Nanobody swaps against a DUF4258 domain-containing protein

The target is a DUF4258 domain-containing protein from Archangium violaceum.

Target sequence: MSPQPLSEGYSLSQHAQQRMRMRGIPLEAVCAALWYGRVVRTRDAEFYVIGHQEIRRYAHEGIDLTAYEGVHVVCTDEGHILTVYRNRDLSHLRPRRYRSHWHHRGQR

Starting nanobody, numbered sequentially along the chain: EVQLVESGGGLVQPGGSLRLSCAASGSIYDVRNQAWYRQAPGKGRELVAGIFAVDFIFYADSVKGRFTISRDNAKNTLYLQMNSLRPEDTAVYYCAFRALLRDSDELHIYWGQGTLVTVSS

In silico complex, binder last:
């Protein structure tokens, strides 16, 4: 399957597009999550997530993210979008043990 | 430090064209997202077009078919070709990158200072 030209380019899989349509998630929400979402890295993926912290954070800059609460955009390590969904329960994104010790590994 | 410098704005008649450029300089390591925003007088900043993730491109409905976003990764330069311009397109246009700096694990949004586009008879 040939890659699309850059001028028409998109990396959104057919599966992710279908899930977006089934869940009523507009493309604007995907863009918002990629720009303003917190980034949570797991073993093989990066999650871009909009929660209450991001909504509050960007409201100070005049950016209203309230319509996008709970939007998740899941990307591969190479940056391709795998799937998009909404879940306002963010407990699954709580810092893991290695995440809470992260500053010991060189980030201050 | 990171600097984004926009150019190519100006005054143009309705139906005309302009090409905006945004050159990035500094210690940018990993660019994840690149976009053009605009802000008209008395309005909030709105997304016009963006290149997100590897090659996902978005256009606002108001500019589809008239504007084309593109980039030259070798030059760290983002472009916006604006055709069939309308008075409603009058705004300050800003480029923005979401990227990592070297030795950082936090993505940050960097903004240019803006370039004015005026579409008027």
């Amino acid at each position: 399957m040939s890659p699309q030209p850059l001028s028409e380019g998109y990396s959104l899989s057919q599966h992710a597009q279908q899930r977006m349509r089934m869940r009523g998630i507009p493309l604007e929400a995907v863009c918002a999550a990629l720009w303003y979402g917190r980034v949570v890295r797991t073993r093989d993926a990066e999650f871009y997530v909009i929660g209450h912290q991001e909504i509050r954070r960007y409201a100070h800059e005049g950016i209203d993210l309230t319509a996008y609460e709970g939007v998740h955009v899941v990307c591969t390590d190479e940056g391709h979008i795998l799937t998009v969904y909404r879940n306002r329960d963010l407990s699954h994104l709580r810092p893991r043990r290695y995440r809470s010790h992260w500053h010991h590994r060189g980030q201050r | 430090e990171v600097q984004l410098v926009e150019s190519g704005g100006g005054l143009v008649q309705p139906g005309g064209s302009l090409r905006l450029s945004c050159a990035a300089s500094g210690s940018i390591y990993d660019v994840r997202n690149q976009a053009w925003y605009r802000q008209a007088p008395g309005k909030g900043r709105e997304l016009v077009a963006g290149i997100f993730a590897v090659d996902f491109i978005f256009y606002a409905d108001s500019v589809k078919g008239r504007f084309t976003i593109s980039r030259d990764n070798a030059k760290n330069t983002l472009y916006l070709q604006m055709n069939s311009l309308r008075p409603e397109d009058t705004a300050v246009y800003y480029c923005a990158f979401r990227a990592l700096l070297r030795d950082s694990d936090e993505l940050h949004i960097y903004w240019g200072q803006g370039t004015l586009v005026t579409v008027s008879s």

All structures here are models, and every effect on binding is a prediction from scoring them, not a measurement.

Q: With the starting nanobody as the reference, what does F58M/R98W do?

A: It is predicted to impair binding severely. The binder's R98, in CDR3, hydrogen-bonds to the backbone of target L34, W35 and G37, while F58, in CDR2, covers target L27, E28 and C31. Tryptophan probably cannot reproduce arginine's bonds, but the mutant yields no reliable model to check.

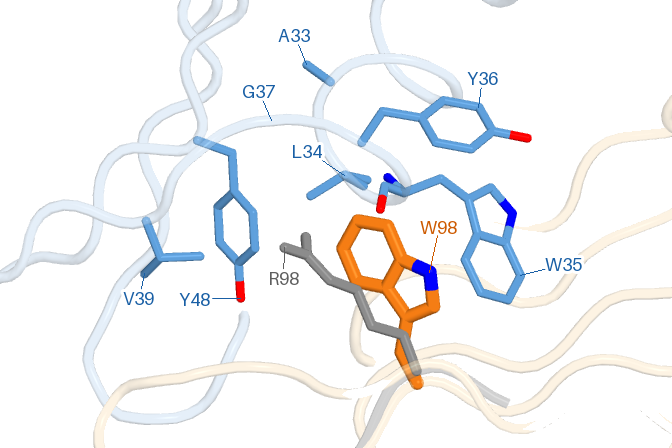
R98W near target L34, W35 and G37, with old side chains gray, new ones orange and target residues blue. The close-ups each come from a single predicted structure, whose polar contacts are dashed; a bond that most other predictions lack is treated as absent in the text.

Q: How does F58N/D105P fare?

A: It is predicted to be neutral. The smaller N58 keeps only target C31, and P105 in CDR3 grazes target W102, where aspartate had no stable partner. A ring at binder position 58 seems dispensable.

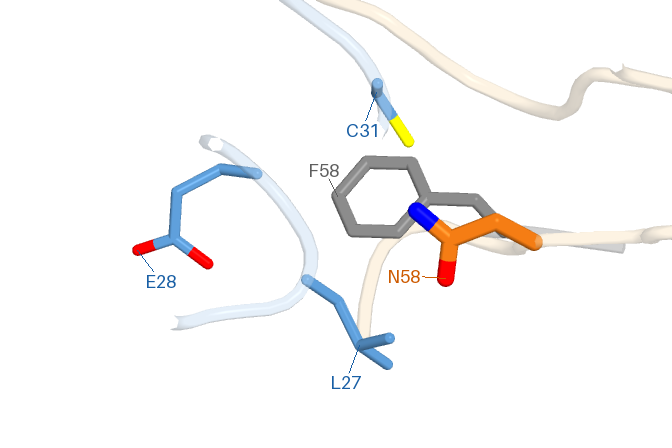
F58N beside target L27, E28 and C31.

Q: What comes of D55N/I57L/F58V, all in CDR2?

A: The mutant is predicted to improve binding and becomes the reference. As the binder shifts, N55 loses aspartate's backbone bond to target Y10, but L57 settles against target G9 and Y10. V58 retains target L27 and C31, a nonpolar patch that plausibly suits valine.

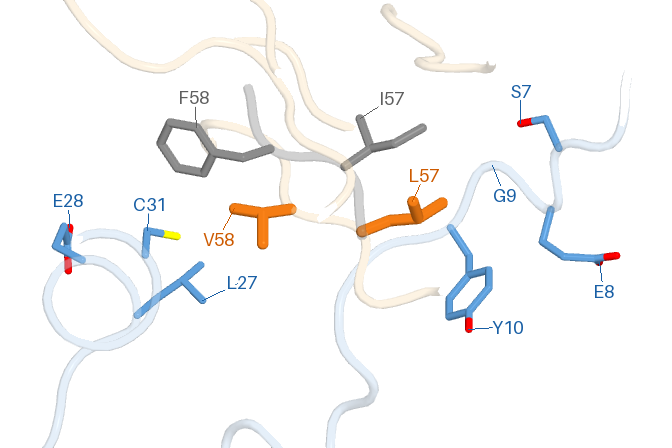
F58V and I57L near target G9, Y10, L27 and C31.

Q: What is the effect of R32F/N33G/F52Y?

A: It is predicted to be beneficial, and these swaps are carried forward. In CDR1, R32 formed a salt bridge with target E46 but sat near the like-charged target R41. F32 instead rests against target V39 and R41, perhaps relieving repulsion. G33 gives up a bond to the target's L34 backbone, while Y52 keeps phenylalanine's contacts with target C31, L34 and W35.

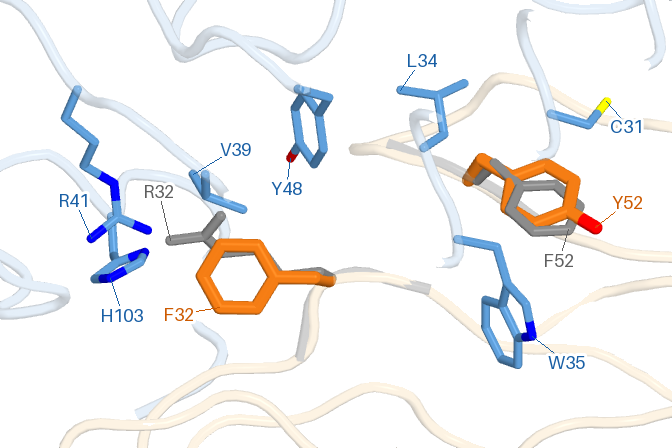
R32F and F52Y near target L34, W35, V39 and R41.

Q: How does D30E/R98F/L107F compare?

A: It scores far below the reference, with no trustworthy placement on the target. Previously, binder D30 paired with target R41, L107 touched target V39 and Y98, and R98 bonded to the target backbone from W35 to G37. Phenylalanine's side chain cannot donate those bonds, making R98F a suspect.

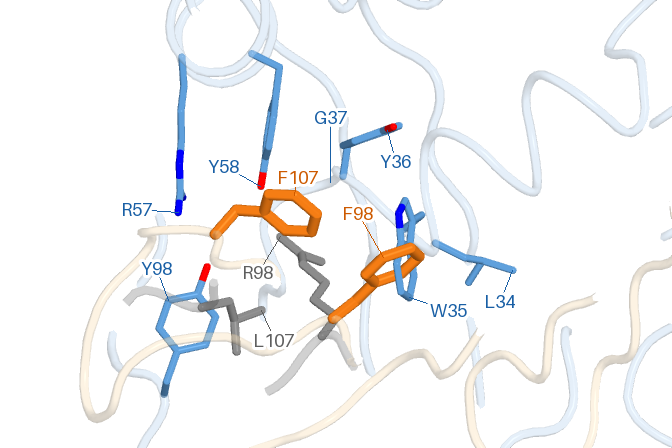
R98F and L107F near target W35, G37 and Y98.

Q: What happens with G33F/F56A/L57I?

A: Predicted binding diminishes sharply, and no dependable complex emerges. Binder F56 lay among target L12, L27, L34 and I81, a hydrophobic pocket that alanine would likely leave empty. A ring replacing G33 might also crowd target W35. L57 made only light contacts.

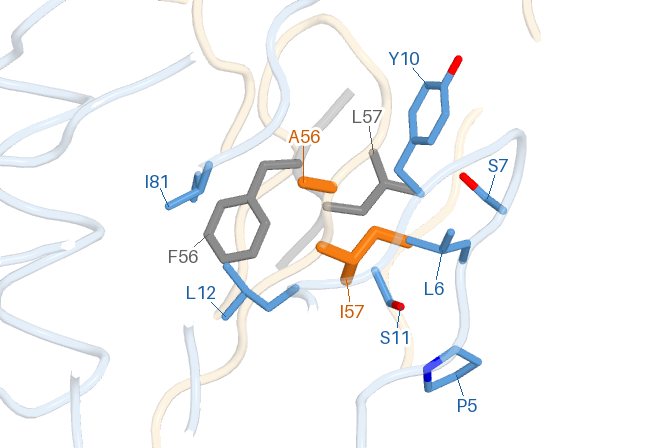
F56A and L57I near target Y10, L12 and I81.

Q: What does D30R/V54T do?

A: It is predicted to boost binding and becomes the reference. Binder D30 paired with target R41; R30 instead forms a salt bridge with target E46 and a hydrogen bond with target Y98. T54 only brushes target E78 and G79, where valine sat closer. Binder D105 also gains a salt bridge to target R97, so the benefit may be shared.

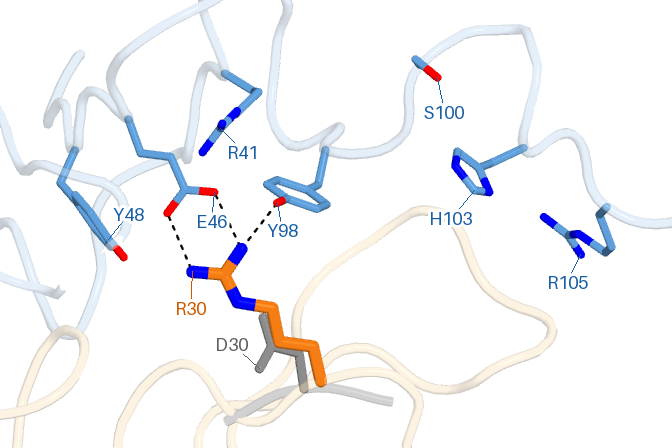
D30R near target R41, E46 and Y98.

Q: Where does R30G/V58I/D105G land?

A: It is inferior by the score. The glycines remove binder R30's salt bridge to target E46 and D105's to target R97 and R105. I58 adds contact with target L6 and E8, apparently too little to compensate.

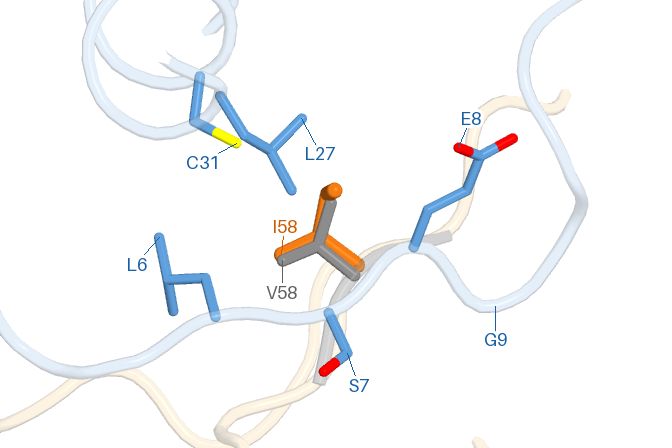
V58I beside target L6, E8, L27 and C31.

Q: What follows from V31I/A53F/V58E?

A: The mutant is predicted to be deleterious. Binder position 31 stays off the target, and F53 adds target D77 to alanine's contact with G79. E58 brings a charge to a nonpolar patch and loses target L27. The binder moves, breaking L57's backbone bond to target G9.

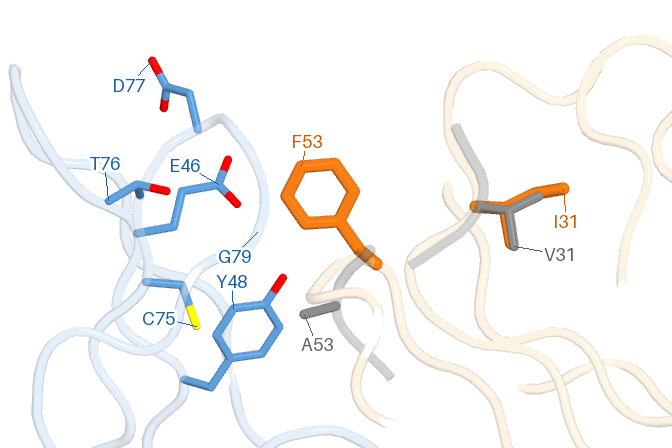
A53F and V31I near target E46, D77 and G79.

Q: How does F56I/R102E score?

A: It is about level with the reference. I56 keeps only target I81 from phenylalanine's pocket, and E102 loses a backbone bond to target R99. The contacts do not explain why this costs so little.

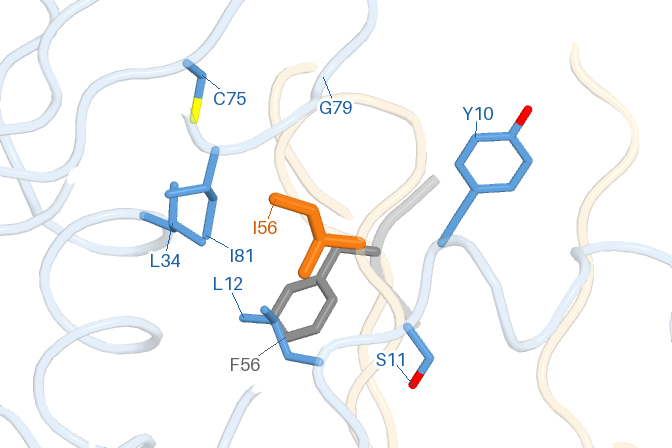
F56I near target L12, L34 and I81.

Q: And F56I/S104E/D105P?

A: This combination is predicted to impair binding. I56 reaches target L34 and I81, E104 loses serine's backbone bond to target R99, and P105 trades aspartate's salt bridges for contact with target W102. Weakening CDR2 and CDR3 contacts together may be too much.

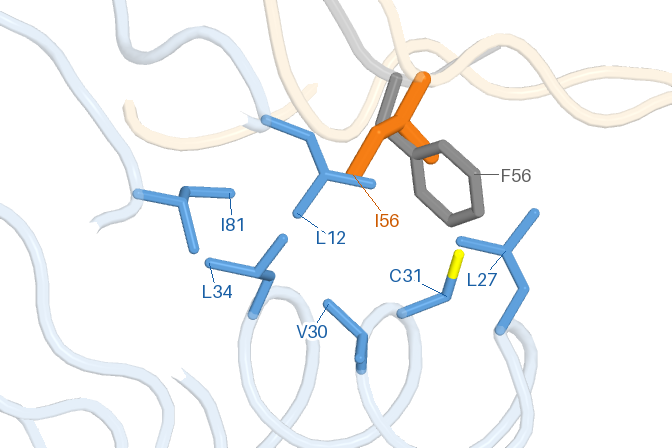
F56I near target L27, L34 and I81.

Q: What does F32Y/D103S/I109K change?

A: It scores below the reference. Y32 keeps target V39 and Y48 but loses target Y98, as do binder R30 and L100. S103 drops aspartate's faint contacts. K109 hydrogen-bonds to target Y58 but puts a charge beside the rings of target W35 and Y36, which may prefer isoleucine.

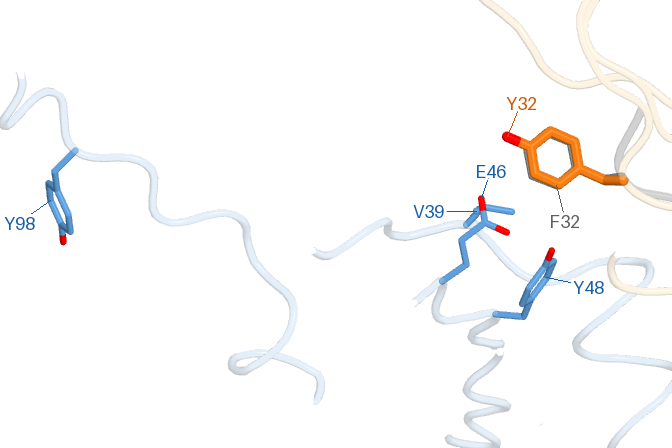
F32Y near target V39, Y48 and Y98.

Q: What about F32Y/Y52F/I109S?

A: It is predicted to be strongly deleterious. Y32 again loses target Y98, while F52 keeps tyrosine's partners. Binder I109 lay against target W35, Y36 and Y58, whereas S109 scarcely reaches W35. Uncovering this aromatic surface plausibly adds to the cost.

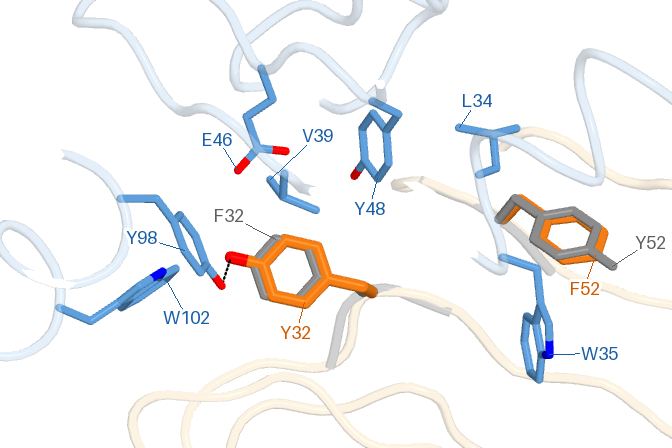
F32Y and Y52F near target W35, Y48 and Y98.

Q: How does D103E/S104P perform in CDR3?

A: The predicted effect is neutral. The longer E103 hydrogen-bonds to target S100, and P104 leans on target R99 in place of serine's backbone bond. Gains and losses may cancel, and the reference stands.

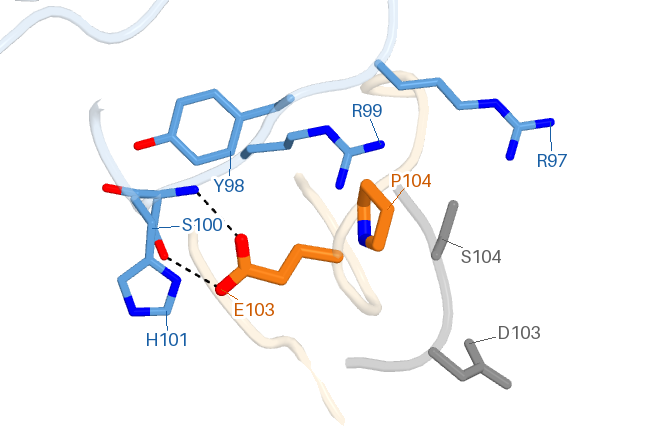
D103E and S104P beside target R99 and S100.

Q: What results from F56L/S104E/D105P?

A: It roughly matches the reference by the score. E104 and P105 lose their predecessors' target contacts, but L56 reaches target L12, L27 and I81. Only position 56 differs from the lower-scoring F56I/S104E/D105P, so leucine appears to fit the pocket better than isoleucine in this setting.

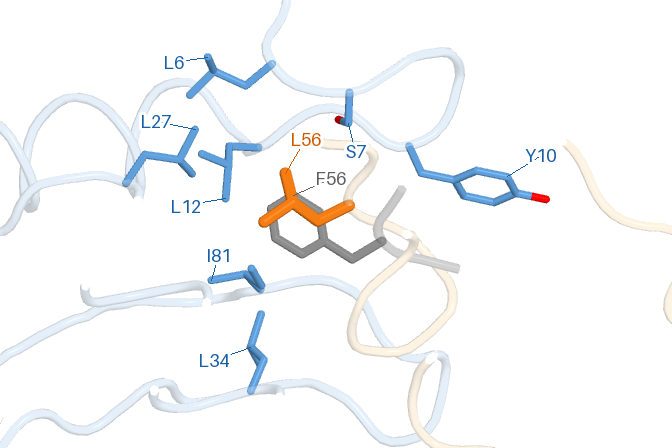
F56L among target L12, L27 and I81.

Q: How does D105L/I109Y turn out?

A: It is predicted to diminish binding greatly. L105 cannot form aspartate's salt bridges. Y109 gains hydrogen bonds to target W35, Y58, H101 and H103, but the binder shifts, and its A35 and framework Y37 lose their hold on target W35. The larger ring may displace them.

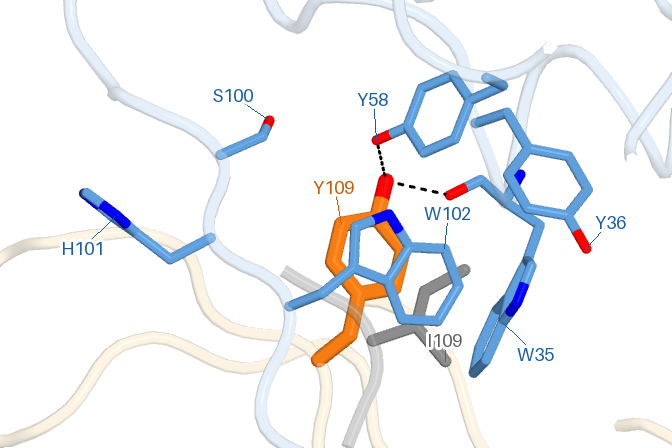
I109Y near target W35, Y58 and W102.

Q: What is the outcome of A53P/V58Y/D105P?

A: It is far inferior by the score. P53 moves from target G79 to L34 and Y48, while the binder's Y58 and P105 make no lasting contact. Binder F56 loses target I81, and L57 its bond to target G9. Proline's rigidity or tyrosine's bulk may unseat CDR2.

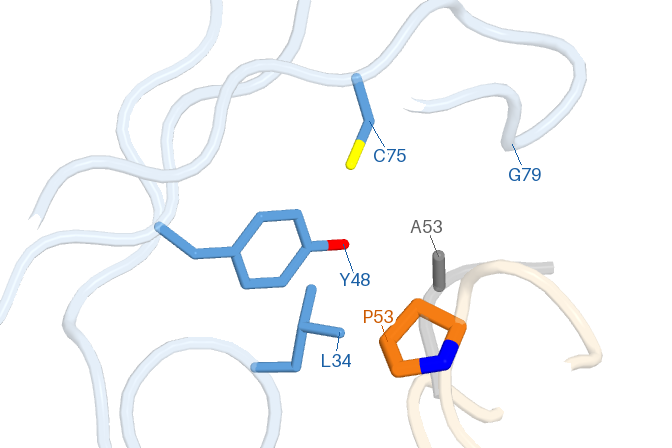
A53P near target L34, Y48 and G79.

Q: What does D105A/L107V/I109L do?

A: It is predicted to impair binding. A105 forfeits the salt bridges to target R97 and R105, V107 loses a light touch on target Y98, and L109 keeps isoleucine's aromatic partners. The lost charge may contribute, though an earlier mutant tolerated that loss.

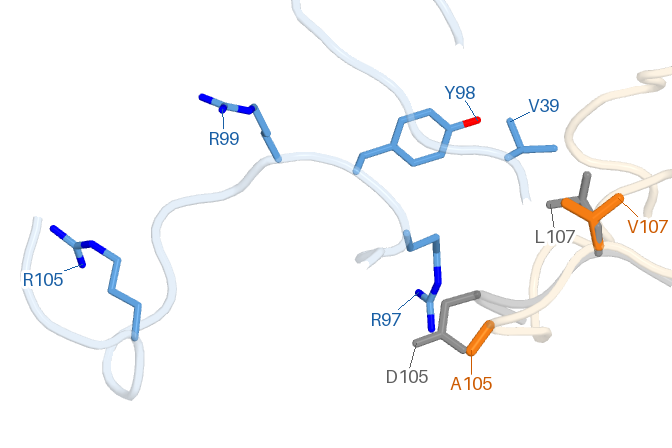
D105A and L107V near target V39, R97 and Y98.

Q: Which design is best overall, and what does this target want?

A: The best carries D30R/R32F/N33G/F52Y/V54T/D55N/I57L/F58V, scoring far above the start with a confidently modelled interface.

Final sequence: EVQLVESGGGLVQPGGSLRLSCAASGSIYRVFGQAWYRQAPGKGRELVAGIYATNFLVYADSVKGRFTISRDNAKNTLYLQMNSLRPEDTAVYYCAFRALLRDSDELHIYWGQGTLVTVSS

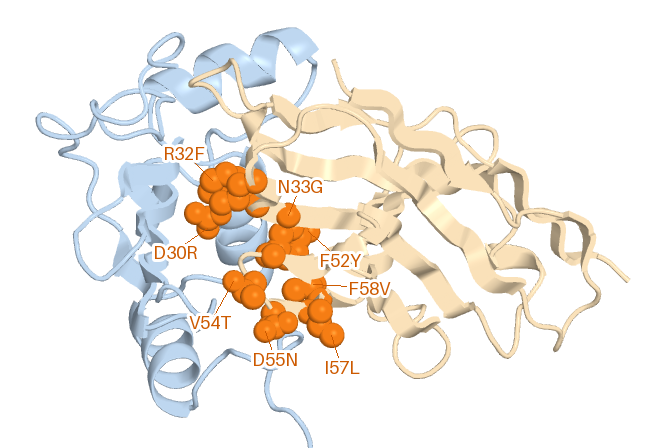
The final complex, with target pale blue, binder pale orange and changed side chains as orange spheres.

The predictions favor surrounding target W35 with binder A35, Y37, an aromatic residue at 52, R98 and a medium-sized aliphatic residue at 109. Binder R98 also bonds to the neighboring target backbone, and both mutants with a ring there score very poorly.

In CDR2, they favor phenylalanine or leucine at 56 for the pocket around target L12, L27 and I81, with leucine at 57 and valine at 58. In CDR1, they favor arginine at 30 for target E46 and phenylalanine at 32 for target V39, Y48 and Y98. Binder D105 complements target R97 and R105 but is not essential, and binder positions 102 to 104 tolerate some change.

The swaps to avoid, with the caution that each came alongside others, are alanine at 56, tyrosine at 32, proline or a ring at 53, glutamate or tyrosine at 58, and serine, lysine or tyrosine at 109.